# Designing a minibinder against bacterial glutathione peroxidase

The target is a bacterial glutathione peroxidase: MMSGVYDVSINNMEGRPIELSEYKGKVLLIVNVASRCGYTPQYKGLQALHEKYESKGLCILAFPCNDFADQEPGSEQEIREFCDSKYGVKFYVFAKIKIRGSSPHPLYGYLEALQFPVMRAEGVKAKLFQGFANMMFWLKVGRSPGVGEVQWNFHKFIISQEGEVKGHFASDCDPFNSKIITCIEQELGK

The starting minibinder is: MSPFRAKQSRSYQQLLDFLLDTAEETDGDLSDQARERADTATRFLGENFPEEHRRFMRRRGLQ

The two are predicted to dock like this:
Amino acid sequence: MMSGVYDVSINNMEGRPIELSEYKGKVLLIVNVASRCGYTPQYKGLQALHEKYESKGLCILAFPCNDFADQEPGSEQEIREFCDSKYGVKFYVFAKIKIRGSSPHPLYGYLEALQFPVMRAEGVKAKLFQGFANMMFWLKVGRSPGVGEVQWNFHKFIISQEGEVKGHFASDCDPFNSKIITCIEQELGK
Amino acid sequence: MSPFRAKQSRSYQQLLDFLLDTAEETDGDLSDQARERADTATRFLGENFPEEHRRFMRRRGLQ
């Protein structure tokens, strides 16, 4: 069983292992991404967060994942080319991972096992998405999402400088959502 | 078709009806988001319930 986020090894786009402990002291934003999702334009906001906060100690770690409506079917090379050409991404994008199913990547196994409550956006549009995502999860998985589970593309986790999860934000929380910004600034100001 | 699969199909079609109605009855970003979600759900209906997909599309006047 994994005892902390820093016990995780992840693979870069070239397939080389990288230990998450290399990011100790940084505030981490961990996000599962896809190139063919209605929320794919969130890459713009993620890049803007990187530009605003990278020098202050924010590190964005993006993990392509095809488990939600098959919206990331491409190879690592195709994903890298997409990120660079469409959104000019300068933050870290890693090798594709699994989140749903019998063999999830240990990072997401750890994050979901914490059952950290998911913060969701407010309003009619957010409620539309929330109902849609819950139904899609039920129809594919055969049950409702558990507390803290990733249910769609572009879920965000914020990790303190010491490796503690401080926030979990659903897809409908845009990268500059005030709850995300507050969490980032609180953790950077420690 | 098993009773569980029949319930899944009906729930899918109800979701699609709701999303398409929302797209038609509203404007702007809400309509656009409802349409994008409807496109996603339609693809899954076709992949998982092809006969029901064909009947649903015909019923809604879609191709």
């Amino acid at each position: 069983m994994m005892s902390g986020v820093y016990d995780v090894s992840i693979n870069n786009m070239e397939g080389r292992p990288i230990e998450l402990s290399e990011y100790k002291g940084k505030v981490l934003l961990i996000v599962n991404v896809a190139s063919r999702c209605g929320y794919t334009p969130q890459y713009k906001g993620l890049q803007a967060l990187h530009e605003k906060y990278e020098s202050k100690g924010l590190c964005i770690l993006a993990f392509p994942c095809n488990d939600f409506a098959d919206q990331e079917p491409g190879s690592e090379q195709e994903i890298r080319e997409f990120c660079d050409s469409k959104y000019g991404v300068k933050f870290y994008v890693f090798a594709k991972i699994k989140i749903r199913g019998s063999s999830p990547h240990p990072l997401y196994g750890y994050l979901e096992a914490l059952q950290f409550p998911v913060m969701r956006a407010e309003g009619v549009k957010a409620k539309l998405f929330q109902g849609f995502a819950n139904m899609m999860f039920w129809l594919k998985v055969g049950r409702s999402p558990g507390v803290g589970e990733v249910q769609w593309n572009f879920h965000k986790f914020i990790i303190s400088q010491e490796g503690e999860v401080k926030g979990h934000f659903a897809s409908d929380c845009d990268p500059f959502n005030s709850k995300i910004i507050t969490c980032i600034e609180q953790e950077l100001g420690k | 078709m098993s009773p569980f699969r029949a319930k899944q199909s009906r729930s899918y079609q109800q979701l699609l009806d709701f999303l398409l109605d929302t797209a038609e009855e509203t404007d702007g970003d809400l309509s656009d988001q409802a349409r994008e979600r409807a496109d996603t759900a339609t693809r899954f209906l076709g992949e998982n319930f092809p006969e029901e997909h064909r009947r649903f599309m015909r019923r809604r006047g879609l191709q």

All structures and binding effects here come from computation, not from measurement.

## Variant 1: F44E

Q: The starting binder has no reliably modelled position on the target, so its Phe44, in helix 2, has no clear partners. What does glutamate do there?

A: The variant is a better predicted binder and becomes the parent sequence. Glu44 rests against target Met136 but also lies near the similarly charged Asp70, so the contacts do not readily explain the gain.

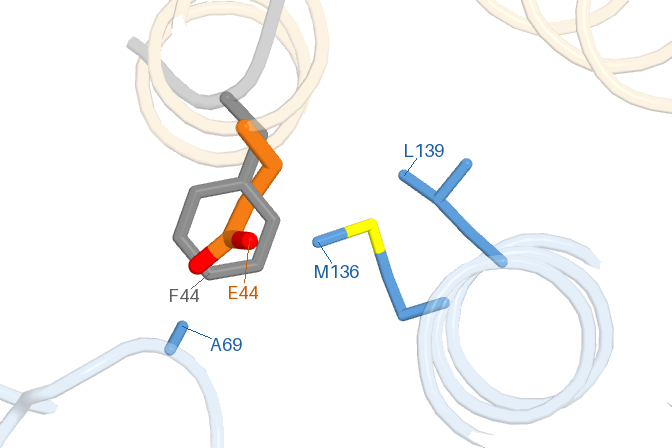
F44E with target Ala69, Met136 and Leu139; close-ups show the old side chain in gray, the new in orange and target residues in blue. Here and below, any dashes link polar atoms that lie close in one sampled model; the discussion ignores those that don't recur across predictions.

## Variant 2: F4Y

Q: In helix 1, binder Phe4 lies against target Trp138 and Gly142. Does adding a hydroxyl matter?

A: Predicted binding is about the same, so Phe4 stays. Tyr4 keeps the Gly142 contact but not the one with Trp138.

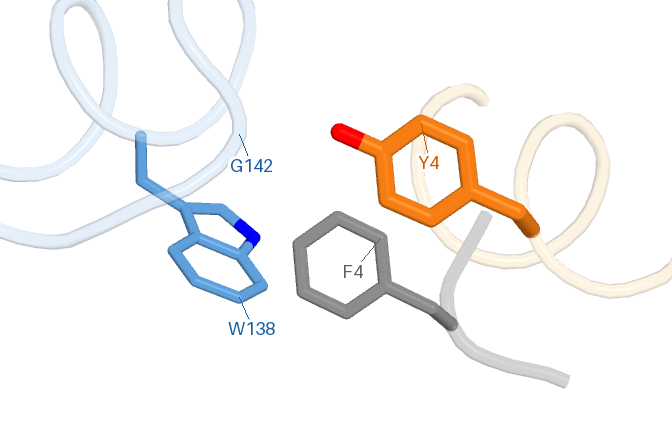
F4Y with target Trp138 and Gly142.

## Variant 3: F18W and D29N

Q: Binder Phe18, in helix 1, touches target Leu128, while Asp29, in helix 2, forms a salt bridge with target Lys125. What follows from enlarging the ring and removing the charge?

A: This is a poorer predicted binder, and both substitutions are dropped. It can no longer be placed reliably on the target. Crowding by tryptophan or loss of the salt bridge could be responsible.

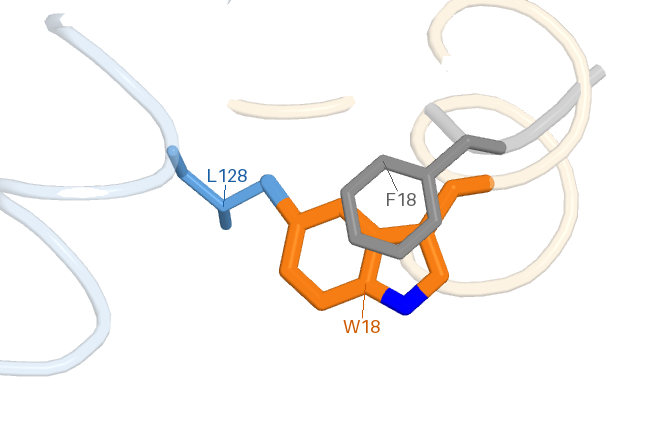
F18W with target Leu128.

## Variant 4: R37M

Q: Arg37, in binder helix 2, leans on target Phe129 and Phe132. How does methionine compare?

A: Methionine makes a far better predicted binder and is carried forward. Met37 keeps both phenylalanine contacts and adds target Leu128, while binder Asp29 and Gln33 gain contacts with target Lys125. A flexible, uncharged side chain probably suits this oily patch because it fills the space without burying a charge.

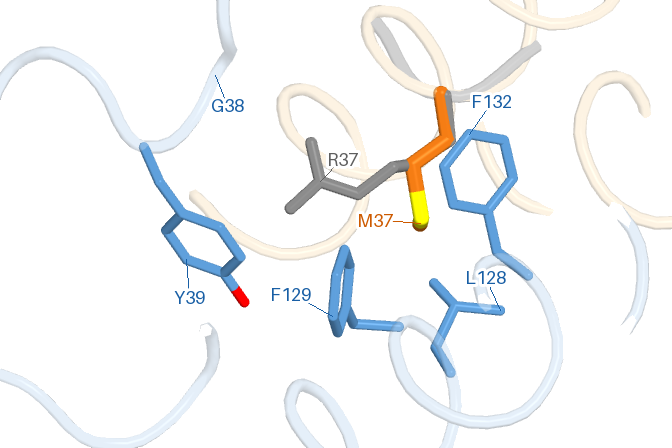
R37M with target Leu128, Phe129 and Phe132.

## Variant 5: Y12A and Q33M

Q: Binder Tyr12, in helix 1, covers target Met136 and Leu139. Gln33, in helix 2, touches target Lys125 and hydrogen-bonds to its backbone. What happens with alanine and methionine, respectively?

A: Together they give a better predicted binder, the new parent sequence. Ala12 retains Leu139, and Met33 rests on Lys125 without the hydrogen bond. Binder Gln8 switches its hydrogen bond from the backbone of target Leu139 to that of Trp138, and Asp29 packs less against Lys125. The helices may settle more comfortably, but neither substitution can be credited alone.

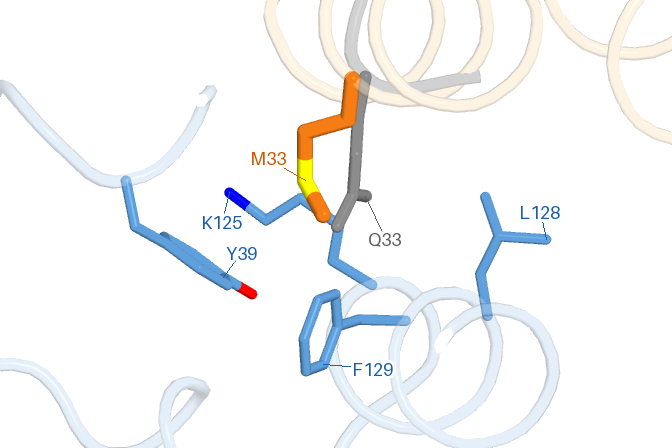
Q33M with target Tyr39, Lys125, Leu128 and Phe129.

## Variant 6: K7I and F18L

Q: Along binder helix 1, Lys7 meets target Trp138 and Phe18 meets target Leu128. What about branched, nonpolar replacements?

A: The pair is neither a better nor a poorer predicted binder, and the parent sequence stands. Ile7 and Leu18 keep the same partners, suggesting that either shape can supply these contacts.

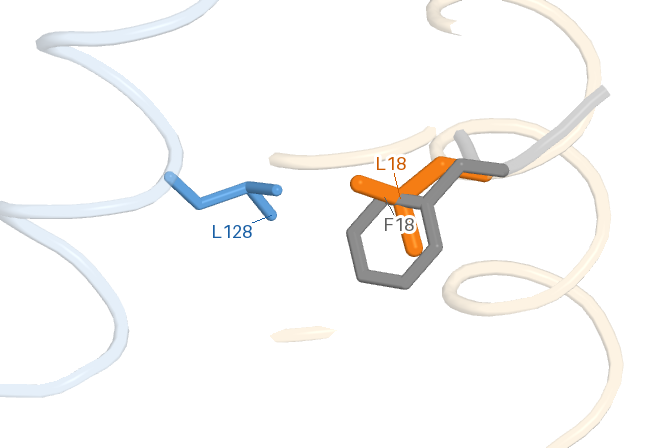
F18L with target Leu128.

## Variant 7: F4Y

Q: Binder Phe4 still sits against target Trp138 and Gly142. How does tyrosine fare in the current parent sequence?

A: It makes an equally good predicted binder and is not adopted. Tyr4 touches Trp138 and hydrogen-bonds to it and to the Gly142 backbone, while binder Leu30 loses target Lys125. The new bonds may merely replace those with water.

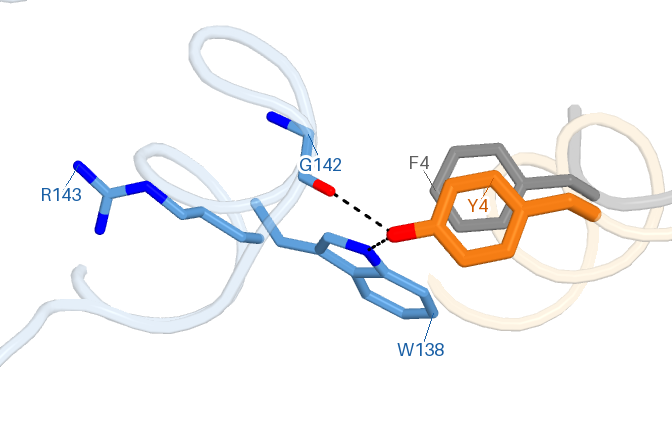
F4Y with target Trp138, Gly142 and Arg143.

## Variant 8: R55A

Q: Arg55, in binder helix 3, has no lasting contact with the target. What does trimming it to alanine do?

A: Predicted binding hardly moves, and Arg55 remains. Ala55 has no regular target partner either, which probably explains the indifference.

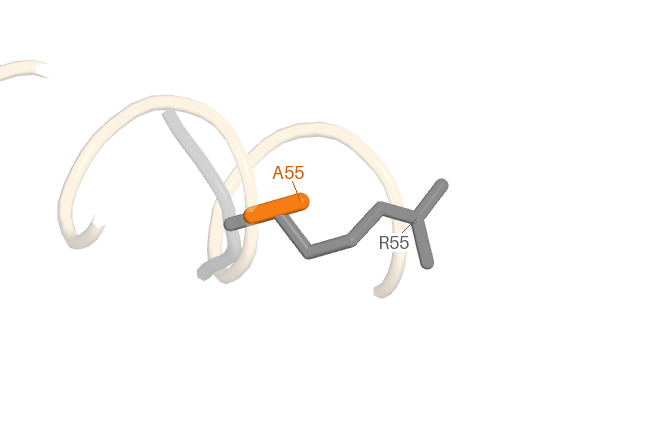
R55A, with no target residue close enough to draw.

## Variant 9: F18L and E36N

Q: Binder Phe18 contacts target Leu128, and Glu36, in helix 2, lies against target Gly38 and hydrogen-bonds to its backbone. What if they become leucine and asparagine?

A: A better predicted binder results, and both substitutions join the parent sequence. Leu18 keeps Leu128, Asn36 keeps only the hydrogen bond, and binder Ala12 gains target Met135. A shorter, neutral side chain may suit the Gly38 loop. F18L made little difference alongside K7I, which hints at E36N without isolating it.

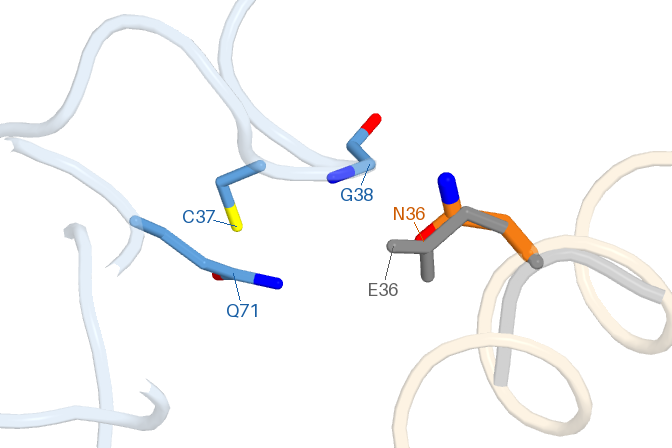
E36N with target Cys37, Gly38 and Gln71.

## Variant 10: F4Y

Q: With Leu18 and Asn36 in place, binder Phe4 still touches target Trp138 and Gly142. What does tyrosine do now?

A: The variant is a comparable predicted binder, so phenylalanine is retained. Tyr4 again lies on Trp138 and hydrogen-bonds to it and the Gly142 backbone. Either aromatic ring seems adequate.

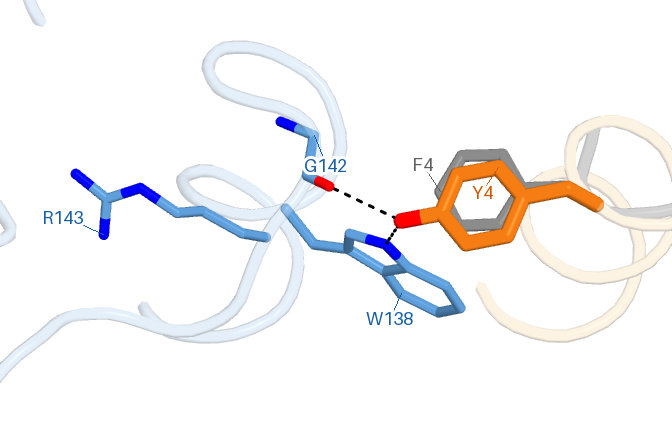
F4Y with target Trp138, Gly142 and Arg143.

## Variant 11: T40H

Q: Thr40, in binder helix 2, hydrogen-bonds to target Gln71 and nestles against Phe132 and Trp152. How does histidine fare?

A: It yields a far poorer predicted binder and is discarded. His40 keeps Gln71 and Phe132 but loses Trp152. Binder Arg43 loses its hydrogen bond to the target Ala69 backbone, Glu44 and Glu47 move away from target Asp70, and binder Ser11 gains target Trp138. The larger ring probably pushes helix 2 off these loops, outweighing any relief from charge repulsion.

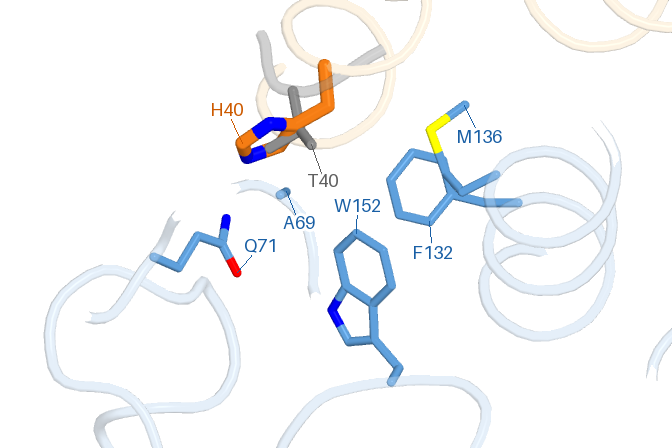
T40H with target Gln71, Phe132 and Trp152.

## Variant 12: L45H

Q: Leu45, also in binder helix 2, makes no consistent target contact. What is the effect of histidine here?

A: This variant is much the same as a predicted binder, and Leu45 stays. His45 also remains outside the interface, apparently leaving it undisturbed.

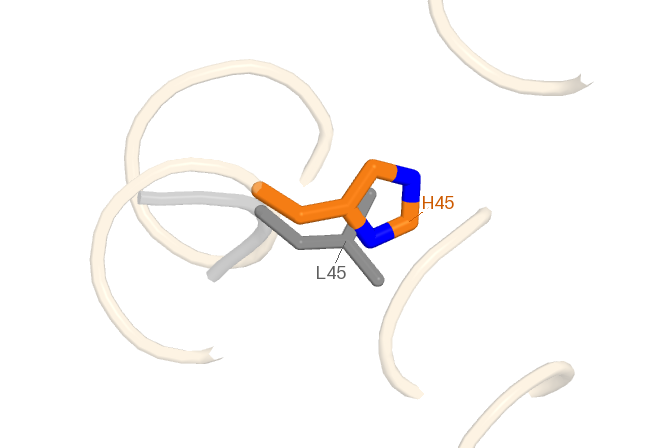
L45H, with no target residue close enough to draw.

## Variant 13: A34L

Q: Ala34, in binder helix 2, only grazes target Leu128. What does a larger nonpolar side chain do?

A: The result is a far poorer predicted binder, so alanine is kept. Leu34 still just brushes Leu128, while binder Leu19 and Met37 lose that residue and Ala12 loses target Met135. Binder Ser11 and Ala41 pick up target Trp138 and Met136, respectively. The added bulk likely shifts the helices out of their fit.

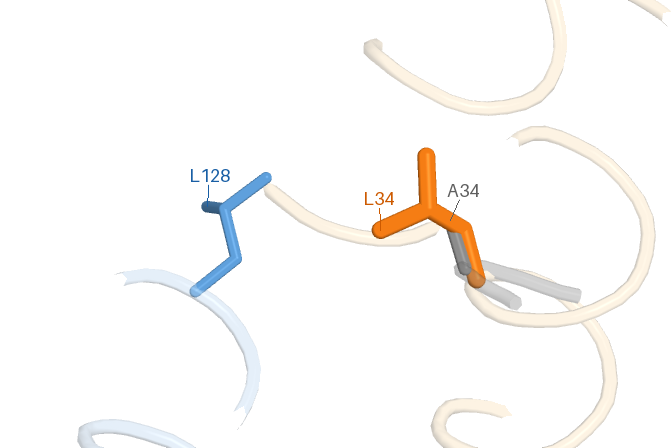
A34L with target Leu128.

## Variant 14: F4K and L19M

Q: In binder helix 1, Phe4 contacts target Trp138 and Gly142, and Leu19 contacts target Leu128. What do lysine and methionine bring?

A: They make a far poorer predicted binder, and neither is retained. Lys4 loses Trp138 and scarcely reaches Gly142, Met19 trades Leu128 for target Phe132, and binder Gln8 no longer touches target Leu139. Losing the aromatic ring is a plausible cause, though L19M may contribute.

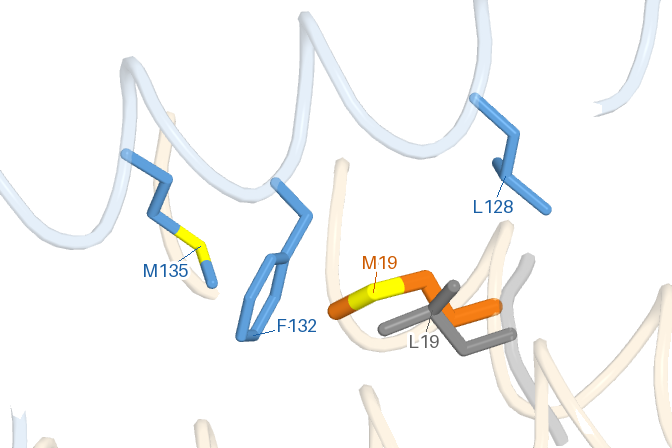
L19M with target Leu128, Phe132 and Met135.

## Variant 15: L15K and R43F

Q: Binder Leu15, in helix 1, rests on target Phe132 and Met135. Arg43, in helix 2, hydrogen-bonds to the target Ala69 backbone. What happens with lysine and phenylalanine, respectively?

A: The variant is a far poorer predicted binder, leaving the parent sequence unchanged. Lys15 touches Gly131 and Met135 but not Phe132, and Phe43 finds no stable partner. Binder Phe4, Gln8 and Thr40 lose target Trp138, Leu139 and Gln71, respectively, although binder Ala41 gains Met135. A charge on the oily surface, the missing Arg43 hydrogen bond, or both may be responsible.

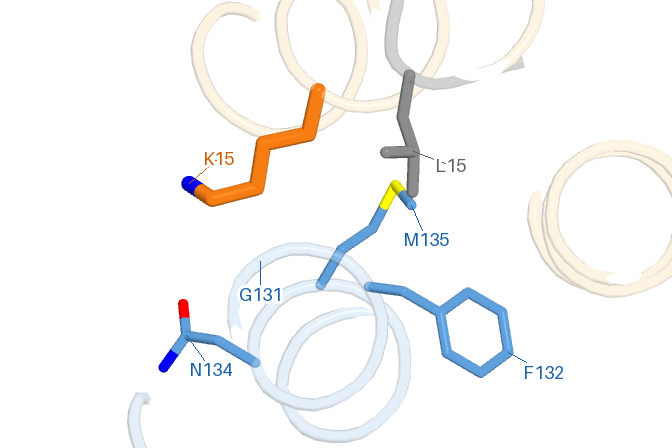
L15K with target Gly131, Phe132 and Met135.

## What this target wants from a binder

The best design is variant 9, carrying Y12A, F18L, Q33M, E36N, R37M and F44E. It is a far better predicted binder than the start, with a confidently modelled interface.

Its sequence is: MSPFRAKQSRSAQQLLDLLLDTAEETDGDLSDMARNMADTATRELGENFPEEHRRFMRRRGLQ

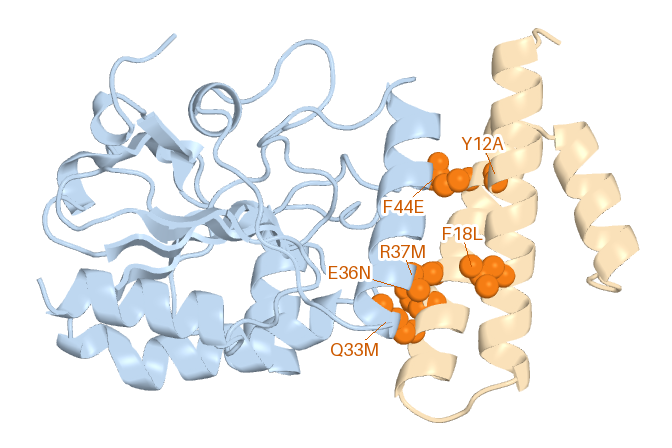
The final complex, with the target pale blue, the binder pale orange and side chains that differ from the start as orange spheres.

The predictions favor nonpolar coverage of the target's helical surface from Leu128 to Leu139. Binder Met37, against Leu128, Phe129 and Phe132, has the clearest support. Ala12, Leu15, Leu18, Leu19 and Met33 extend that coverage, though none was tested alone. Either phenylalanine or tyrosine serves at binder position 4, beside target Trp138.

Around this patch, the favored design makes polar contacts: binder Asp29 pairs with target Lys125, while Gln8, Asn36 and Arg43 hydrogen-bond to the target backbone at Trp138, Gly38 and Ala69. Compact Thr40 reaches target Gln71 while fitting against Phe132 and Trp152. Glutamate is preferred to phenylalanine at binder position 44, despite nearby target Asp70.

The predictions argue against extra bulk at binder positions 34 and 40 and against arginine at 37. From paired substitutions, they more tentatively discourage lysine at 4 or 15 and removing Asp29 or Arg43.